Designing a minibinder against a Mut7-C RNAse domain protein

The target is a bacterial Mut7-C RNAse domain-containing protein, and the sequence here may be just one domain of it. Its binding site combines several helices, a short strand and nearby loops.

Target sequence: MNVKLQNNFKSSSAEDLKFITDASLVRLAKWMRLLGYDTSVFSKEAGREMLRQADAEGRIVLTRRRDMVQRQFSGTLFLITDVIVSKQLKAVIDKFSLKINRQNMFWICLECNQKLHHVKKDEVRDLVPPYVFENCDKYNQCPRCGKIYWMGTHPRNALSFMEQHIPSHLP

We begin with a 63-residue minibinder made of two helices and three strands.

Starting binder: MSDEELVEFAREIFGEEVEDDAVLFESDDEAIIMAFSEGGVYMLTIPKKEFEELLEAFRKARQ

Backbone model:
């Protein structure tokens, strides 16, 4: 059987990479942040200024603009051709050997790209859905925007759905 | 699976507060479903066989 070819999942490699997207890829950027990758969004018109920022900050450029490929740029640029976010994300993961690793998730604010901090469960009782509070003990919060993050991974939701087979008609 | 079906599937699993943004990532032996919500992010990781069974049940319920 083949030797494991998963060396591309080295945590140090994944943790070191930083990205910048143009404004057409905001959804992709949010998913990248969820996976633990520092991903800024260039809000101005993509072009030379975006590439200068990428070079200054050591960021890989992700763009849908084909004309950006032809520009002079000393760093790494990857053209995103898919329109479906799942396929965009898969393409970036495959291209850069990124990891889907629970330990890296929920450490970067999806809105602000800021590092998140742990927050006590008691402090979020009335700030998250009751189902979440009953099934999740760990919460992270953005110190800039205050958004609270949690991961809903409870298999019971899936089992309850399968057992019923009929969608609830409420309300 | 279309993006529309994926979002509807995510809503059946996670609830109605799921936004119109969800992703499905499949590896060799598991599936990961993630969906944004106003109050947070939902994620379900399950073995691929269980994912296929769950998806089949979802599709049958919508017939």
């Amino acid at each position: 059987m083949n030797v494991k070819l998963q060396n591309n999942f080295k945590s140090s490699s994944a943790e070191d990479l930083k990205f910048i997207t143009d404004a057409s890829l905001v959804r992709l950027a949010k998913w990248m942040r969820l996976l633990g990758y520092d991903t800024s969004v260039f809000s101005k018109e993509a072009g030379r200024e975006m590439l200068r920022q990428a070079d200054a900050e050591g960021r890989i450029v992700l763009t849908r603009r084909r004309d950006m490929v032809q520009r002079q740029f000393s760093g790494t640029l990857f053209l995103i051709t898919d329109v479906i976010v799942s396929k965009q994300l898969k393409a970036v993961i495959d291209k850069f050997s990124l990891k889907i690793n629970r330990q890296n998730m929920f450490w970067i604010c999806l809105e602000c790209n800021q590092k998140l901090h742990h927050v006590k469960k008691d402090e979020v009782r009335d700030l998250v859905p009751p189902y979440v509070f009953e099934n999740c003990d760990k919460y992270n919060q953005c110190p800039r925007c205050g958004k609270i993050y949690w991961m809903g991974t409870h298999p019971r939701n899936a089992l309850s759905f399968m057992e019923q087979h009929i969608p609830s008609h409420l309300p | 699976m279309s993006d529309e079906e994926l979002v509807e599937f995510a809503r059946e699993i996670f609830g109605e507060e799921v936004e119109d943004d969800a992703v499905l990532f499949e590896s060799d032996d598991e599936a990961i479903i993630m969906a944004f919500s106003e109050g947070g992010v939902y994620m379900l990781t399950i073995p691929k066989k269980e994912f296929e069974e769950l998806l089949e049940a979802f599709r049958k319920a919508r017939q």

Every structure and change in binding below is computed, and none has been tested by experiment. Each mutant is built on, and compared with, the best design so far, which we call the baseline.

The first mutant is F36R. Phe36, on the binder's second strand, rests against target Lys30, Trp31 and Leu110. For this variant the predicted affinity holds steady, so the baseline stays. Arginine keeps the Trp31 and Leu110 contacts but brings its positive charge close to Lys30. Elsewhere, binder Asp3 gains a salt bridge to target Arg27, and binder Gly39 a backbone hydrogen bond to target Trp150. Repulsion may offset these gains.

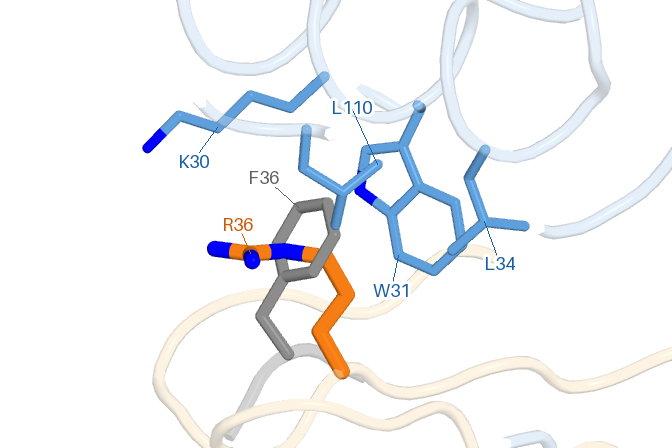
F36R, with the old side chain in gray, the new one in orange, and target Lys30, Trp31, Leu34 and Leu110 in blue. Each close-up shows one of several predicted models, with close polar atoms joined by dashes; the discussion ignores those that don't recur across predictions.

Next comes D21L+Y42V+F58I. Binder Asp21 forms a salt bridge with target Arg27 and a hydrogen bond with Trp31, while binder Tyr42 grazes target Tyr131 and binder Phe58 lies against target Phe161. Benchmarked against the baseline, the mutant ranks far lower for predicted binding and is dropped. It cannot be placed reliably on the target. Losing the aspartate's polar contacts or either aromatic ring could contribute.

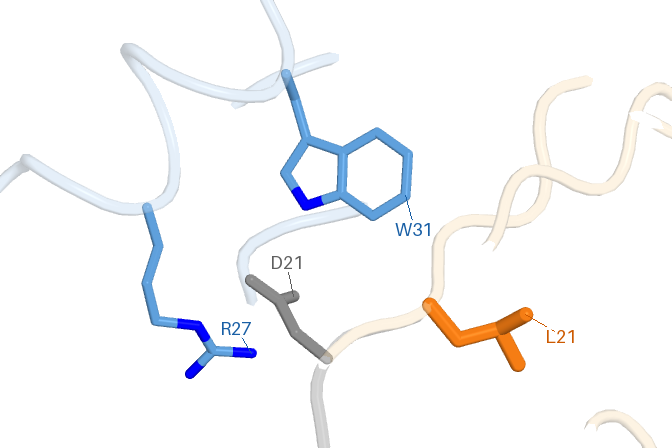
D21L, overlaid on the earlier design's pose, with target Arg27 and Trp31.

E53F changes a glutamate on the binder's second helix that just reaches target Met162. In silico, it should leave affinity about the same, and it is not kept. The ring meets target Ile166 and the binder shifts, gaining a backbone hydrogen bond to target Gly152 while binder Met34 loses target Leu34. The exchange appears to be roughly even.

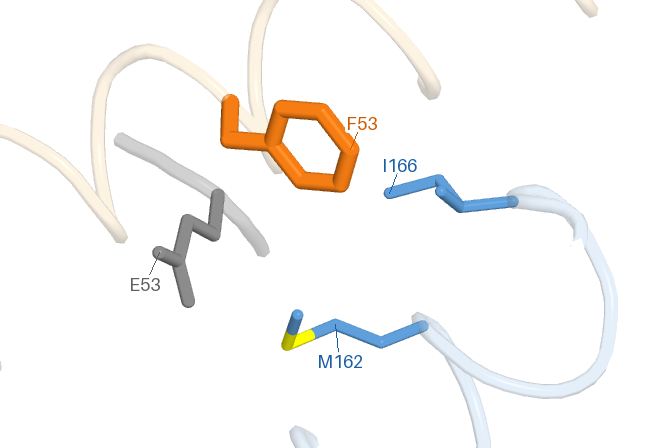
E53F beside target Met162 and Ile166.

In E17K+V23A, binder Glu17 is a loop residue with no lasting target contact, and Val23, on the first strand, leans on target Trp31. The modeled affinity is essentially unchanged, as is the baseline. Ala23 still reaches Trp31 and adds target Met1, while Lys17 only skims target Tyr131. The extra bulk of valine seems dispensable here.

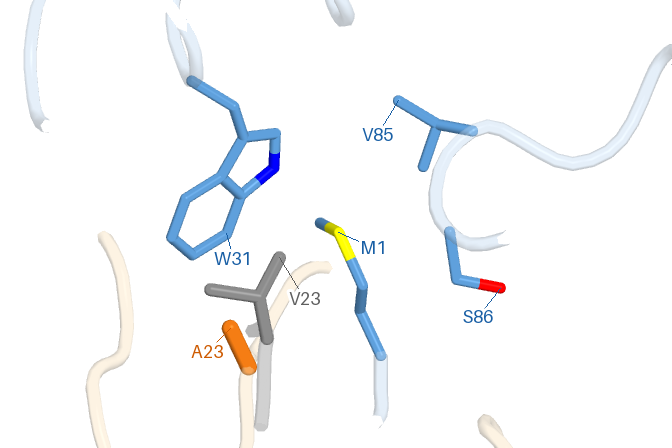
V23A with target Met1, Trp31, Val85 and Ser86.

F36L returns to the binder ring that lies against target Lys30, Trp31 and Leu110. This mutant ranks above the baseline for predicted binding and replaces it. Leu36 sits on Trp31 and the binder shifts, with its Asp3 pairing with target Arg27 and its Gly39 bonding to the backbone of target Trp150. F36R makes those links too, so they cannot be the whole explanation. Leucine may allow them without the cost of a positive charge near Lys30.

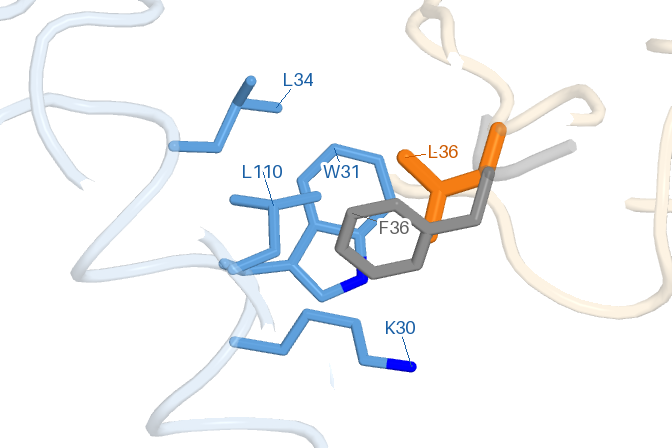
F36L with target Lys30, Trp31, Leu34 and Leu110.

Now consider I46W+L54F. Binder Ile46, on the third strand, contacts target Met162, and binder Leu54, on the second helix, contacts target Phe161, Met162 and Ile166. By computation the pair should lower affinity, so it is discarded. Trp46 finds no stable partner, Phe54 trades Ile166 for target Ala158, and the backbone bond from binder Gly39 disappears. One or both rings may be too bulky for the existing fit.

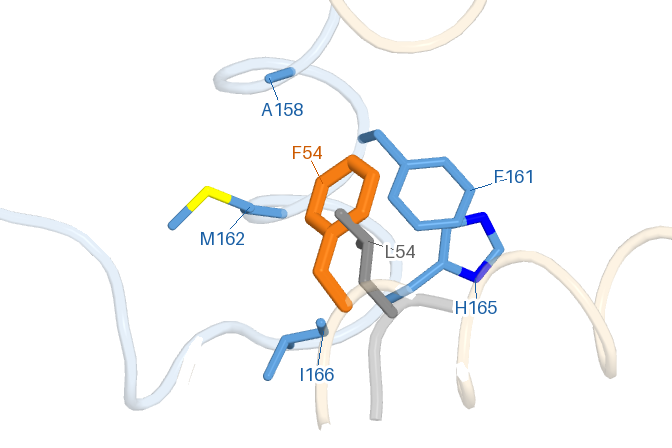
L54F among target Ala158, Phe161, Met162, His165 and Ile166.

L24F+I32V+A35L alters the binder's first two strands. Leu24 hydrogen-bonds through its backbone to target Ser86, Ile32 touches target Val3, and Ala35 brushes target Trp31. Predicted affinity declines sharply, and the baseline stands. No dependable model of the complex emerges, so contacts cannot explain the result. Enlarging two strand residues might disturb the binder's own packing.

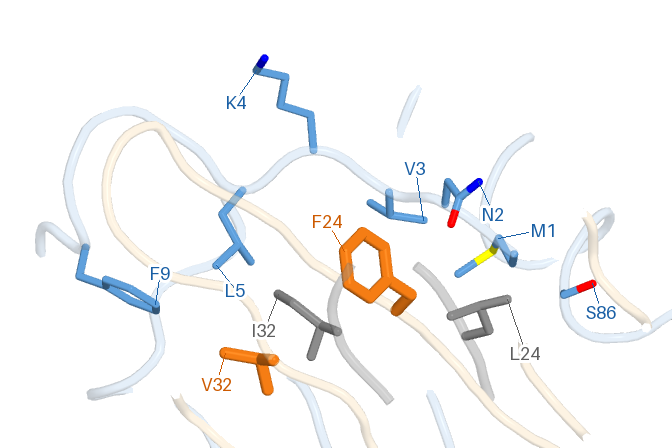
L24F and I32V near target Met1, Val3, Leu5, Phe9 and Ser86.

The next mutant is I13L+D21A+S37V. Ile13, on the binder's first helix, touches target Ala158 and shares a backbone hydrogen bond with it. Binder Asp21 engages target Arg27 and Trp31, and binder Ser37 has no consistent partner. Against the baseline, the mutant ranks far higher for predicted binding, and all three substitutions are carried forward.

Leu13 keeps the old contacts and adds target Phe161, while Val37 settles against target Trp150. Ala21 gives up its polar contacts, but in this model neighboring binder Asp20 engages Arg27 and Trp31. Binder Asp3 also gains a hydrogen bond to the backbone of target Val85. Covering more aromatic surface while Arg27 stays paired is a plausible reason for the gain, although no single substitution can be credited.

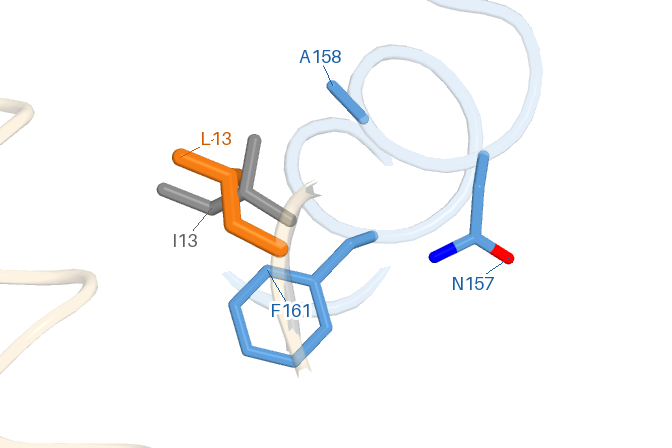
I13L with target Asn157, Ala158 and Phe161.

In D3L+L44V+L54M, binder Asp3 starts out paired with target Arg27, resting on Ile84 and bonded to the Val85 backbone. Binder Leu44 grazes target Ala158 and Met162, and binder Leu54 contacts target Phe161, Met162 and Ile166. In silico, the combination should lower affinity greatly, and it is set aside. Met54 retains its partners and Val44 meets target Pro155, but Leu3 loses both the salt bridge and the hydrogen bond. That loss is a likely contributor.

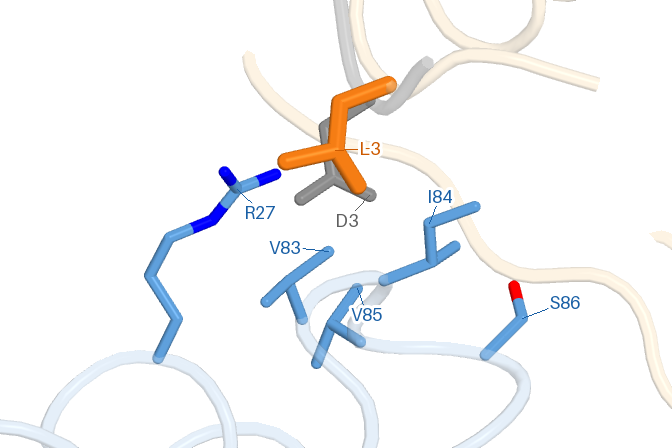
D3L with target Arg27, Ile84 and Val85.

D3V changes only that first-helix aspartate, the partner of target Arg27, Ile84 and Val85. For this variant the computed affinity falls steeply, so Asp3 stays. Valine keeps just the Ile84 contact, and a new hydrogen bond from binder Glu16 to target Tyr131 does not compensate. This single substitution suggests that hydrophobic contact cannot replace the carboxylate's polar interactions.

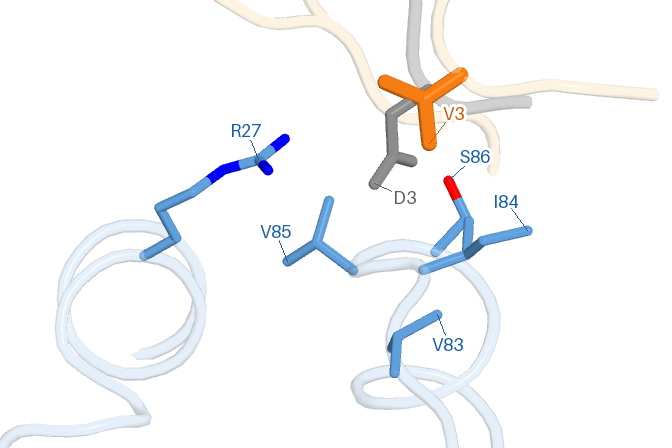
D3V beside target Arg27, Ile84 and Val85.

D20W replaces the first-strand aspartate that forms a salt bridge with target Arg27 and a hydrogen bond with Trp31. The mutant ranks far below the baseline for modeled binding and is dropped. Tryptophan lies against target Met1, Trp31 and Leu34, but both polar links vanish. The binder also moves, and its Asp3 loses target Ile84 and Val85. The large neutral ring probably disrupts both acidic anchors at once.

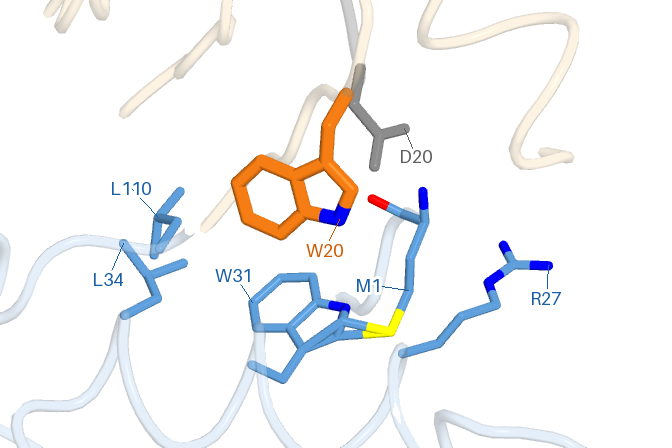
D20W among target Met1, Arg27, Trp31, Leu34 and Leu110.

In E16D+L36M, binder loop residue Glu16 lightly contacts target Tyr131, and binder Leu36 now touches target Trp31 and Leu110. According to the models, affinity should scarcely change, and the baseline is retained. Asp16 has no persistent contact, while Met36 adds target Lys30 and Leu34. Methionine seems an acceptable nonpolar stand-in for leucine, though its longer reach brings no evident advantage.

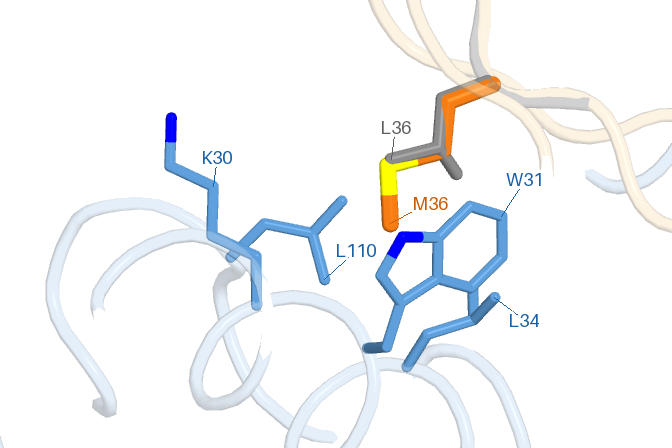
L36M with target Lys30, Trp31, Leu34 and Leu110.

E50D shortens a residue on the binder's second helix that touches target Ile166 and hydrogen-bonds to His169. Expected affinity holds steady, and the substitution is not adopted. Aspartate makes the same contacts, which suggests that either length of acid can serve here.

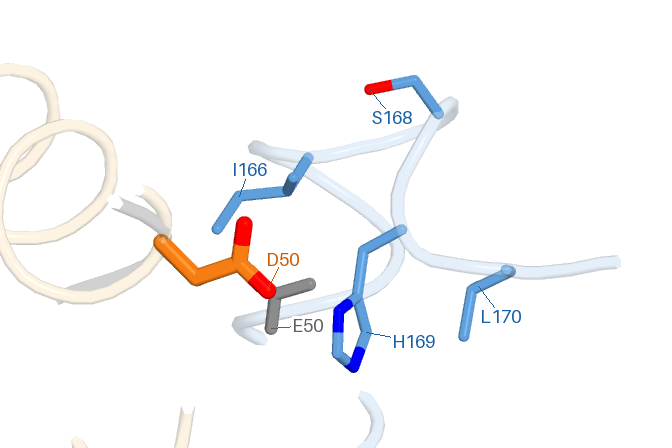
E50D near target Ile166, Ser168, His169 and Leu170.

L13V+E50H changes that same glutamate along with binder Leu13, which lies against target Ala158 and Phe161. The mutant ranks about level with the baseline for predicted binding, so neither substitution is kept. Val13 preserves those contacts and the backbone bond to Ala158. His50 loses target His169 but touches Ile166 and Leu170. Both positions appear to allow some variety.

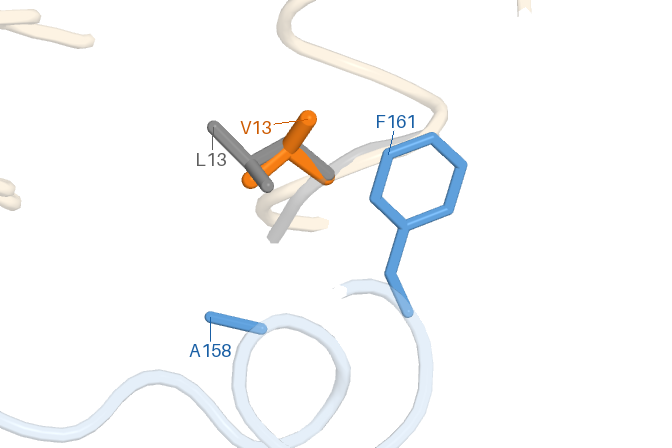
L13V with target Ala158 and Phe161.

In L6K+Y42Q, binder Leu6 sits at the edge of contact with target Ser86, while Tyr42, on the binder's third strand, covers target Trp150 and Gly152. In silico, the pair should weaken binding substantially, and it is discarded. Lys6 gains a hydrogen bond to Ser86, but Gln42 makes only glancing contacts, and binder Leu24 loses target Lys90 and Ile93. The cost may come from removing the ring, from putting a charge in place of leucine, or from both.

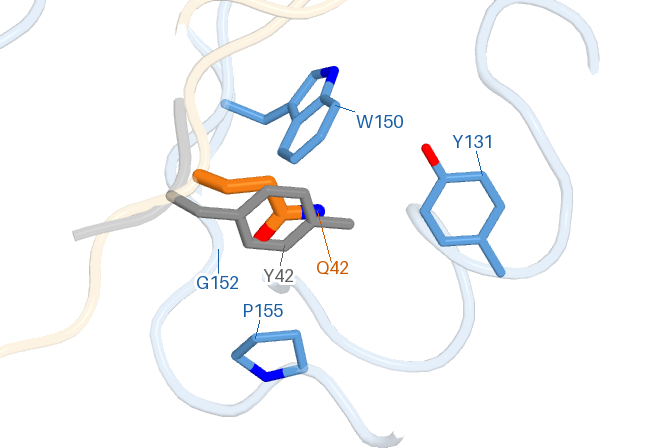
Y42Q with target Tyr131, Trp150, Gly152 and Pro155.

D3E+E38R lengthens the binder acid that engages target Arg27, Ile84 and Val85, and reverses the charge of a loop residue that brushes target Trp150. Predicted affinity declines, and the baseline stays. Glu3 keeps the salt bridge and hydrogen bond but no longer nestles against Val85, while Arg38 still only brushes Trp150. The longer acid may fit less well, although the charge reversal could also be responsible.

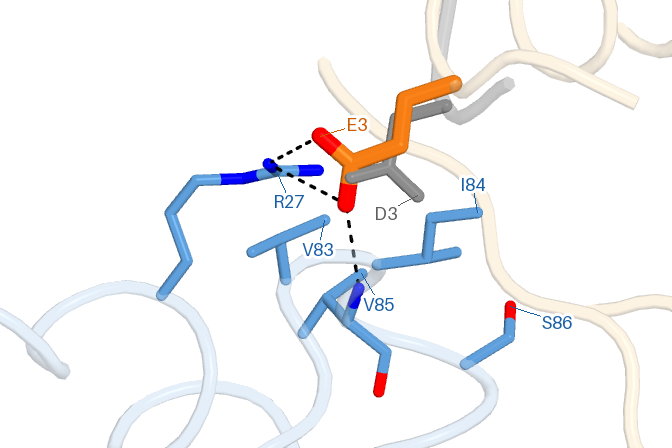
D3E with target Arg27, Ile84 and Val85.

D3S puts a small polar side chain at the same position, facing target Arg27, Ile84 and Val85. Compared with the baseline, it ranks lower for computed binding and is not kept. Serine makes only faint contact with those residues and forms neither polar link. The penalty is smaller than with valine, perhaps because a hydroxyl is more easily accommodated in these polar surroundings.

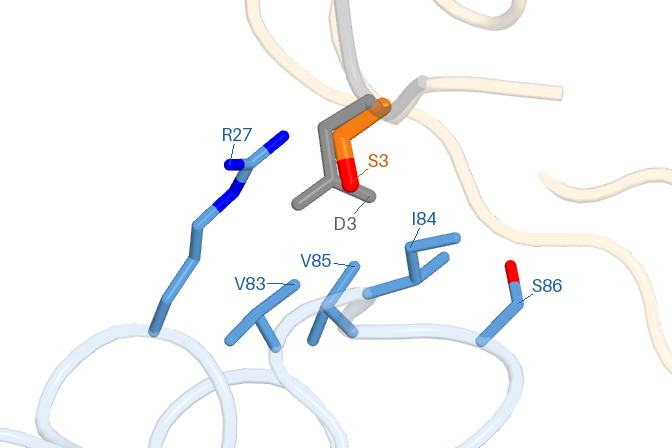
D3S near target Arg27, Ile84 and Val85.

In E16L+V41A, binder Glu16 grazes target Tyr131. Val41, on the binder's third strand, contacts target Leu34, Phe106 and Met151, and its backbone pairs with target Trp150 and Gly152. By computation this mutant should raise affinity, and it becomes the baseline. Ala41 retains all those interactions and Leu16 has no regular target partner, so the contacts do not explain the gain. A smaller side chain might ease the pairing of the strands, but either substitution could be responsible.

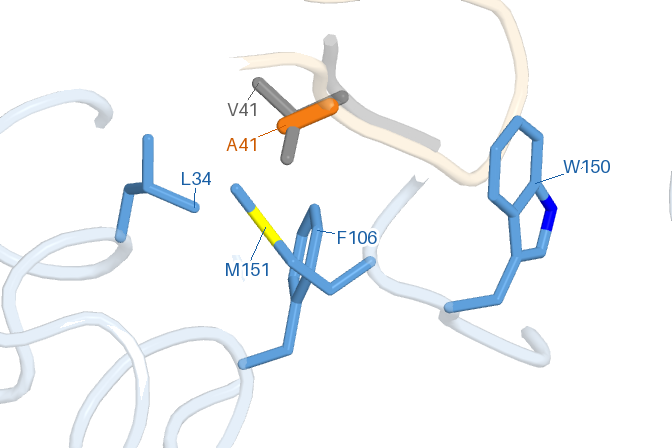
V41A among target Leu34, Phe106, Trp150 and Met151.

D3F+F14W+G40R changes binder Asp3, with its links to target Arg27 and Val85, binder Phe14, which rests on target Pro155, and binder Gly40, which skims target Phe106 and Trp150. The predicted affinity drops sharply, and the mutant is rejected. Its placement is too uncertain to read contacts from. Losing Asp3 would fit the earlier results, and arginine in place of glycine might also crowd the paired strands.

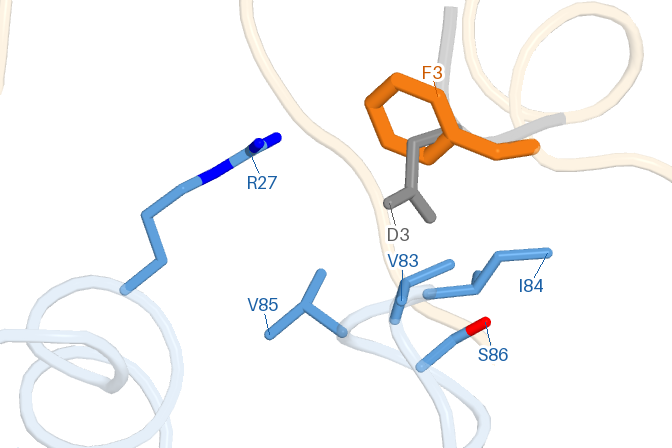
D3F with target Arg27, Ile84 and Val85.

The best design overall is therefore I13L+E16L+D21A+F36L+S37V+V41A. It is predicted to bind far better than the starting design, and its interface is modeled with confidence.

Final binder: MSDEELVEFARELFGLEVEDAAVLFESDDEAIIMALVEGGAYMLTIPKKEFEELLEAFRKARQ

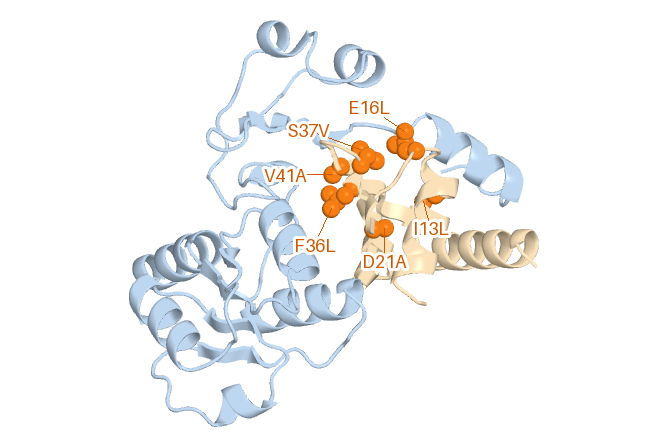
The final complex, with the target in pale blue, the binder in pale orange, and side chains that differ from the start as orange spheres.

What does this target want from a binder? The predictions favor aspartates at binder positions 3 and 20, both paired with target Arg27. Asp3 also bonds to the backbone of target Val85, and Asp20 to target Trp31. Single substitutions support the importance of each.

The models also favor backbone pairing from binder Gly39 and Ala41 to the target stretch from Trp150 to Gly152, with binder Val37 and Tyr42 covering Trp150. At binder position 36, a medium-sized nonpolar side chain such as leucine suits target Trp31, Leu34 and Leu110. Aliphatic residues at binder positions 13, 46 and 54 meet the patch formed by target Ala158, Phe161, Met162 and Ile166, and binder Leu24 meets target Leu89, Ile93 and Ile100. Apart from leucine at 36, these preferences rest on modeled contacts and combined substitutions, so they are less certain.

The predictions argue against replacing either anchoring aspartate with a neutral residue, especially a hydrophobic one. More tentatively, they discourage removing the ring at binder position 42 or introducing large aromatics at positions 24, 46 and 54. They favor compact nonpolar side chains around the paired strands, with both acidic anchors intact.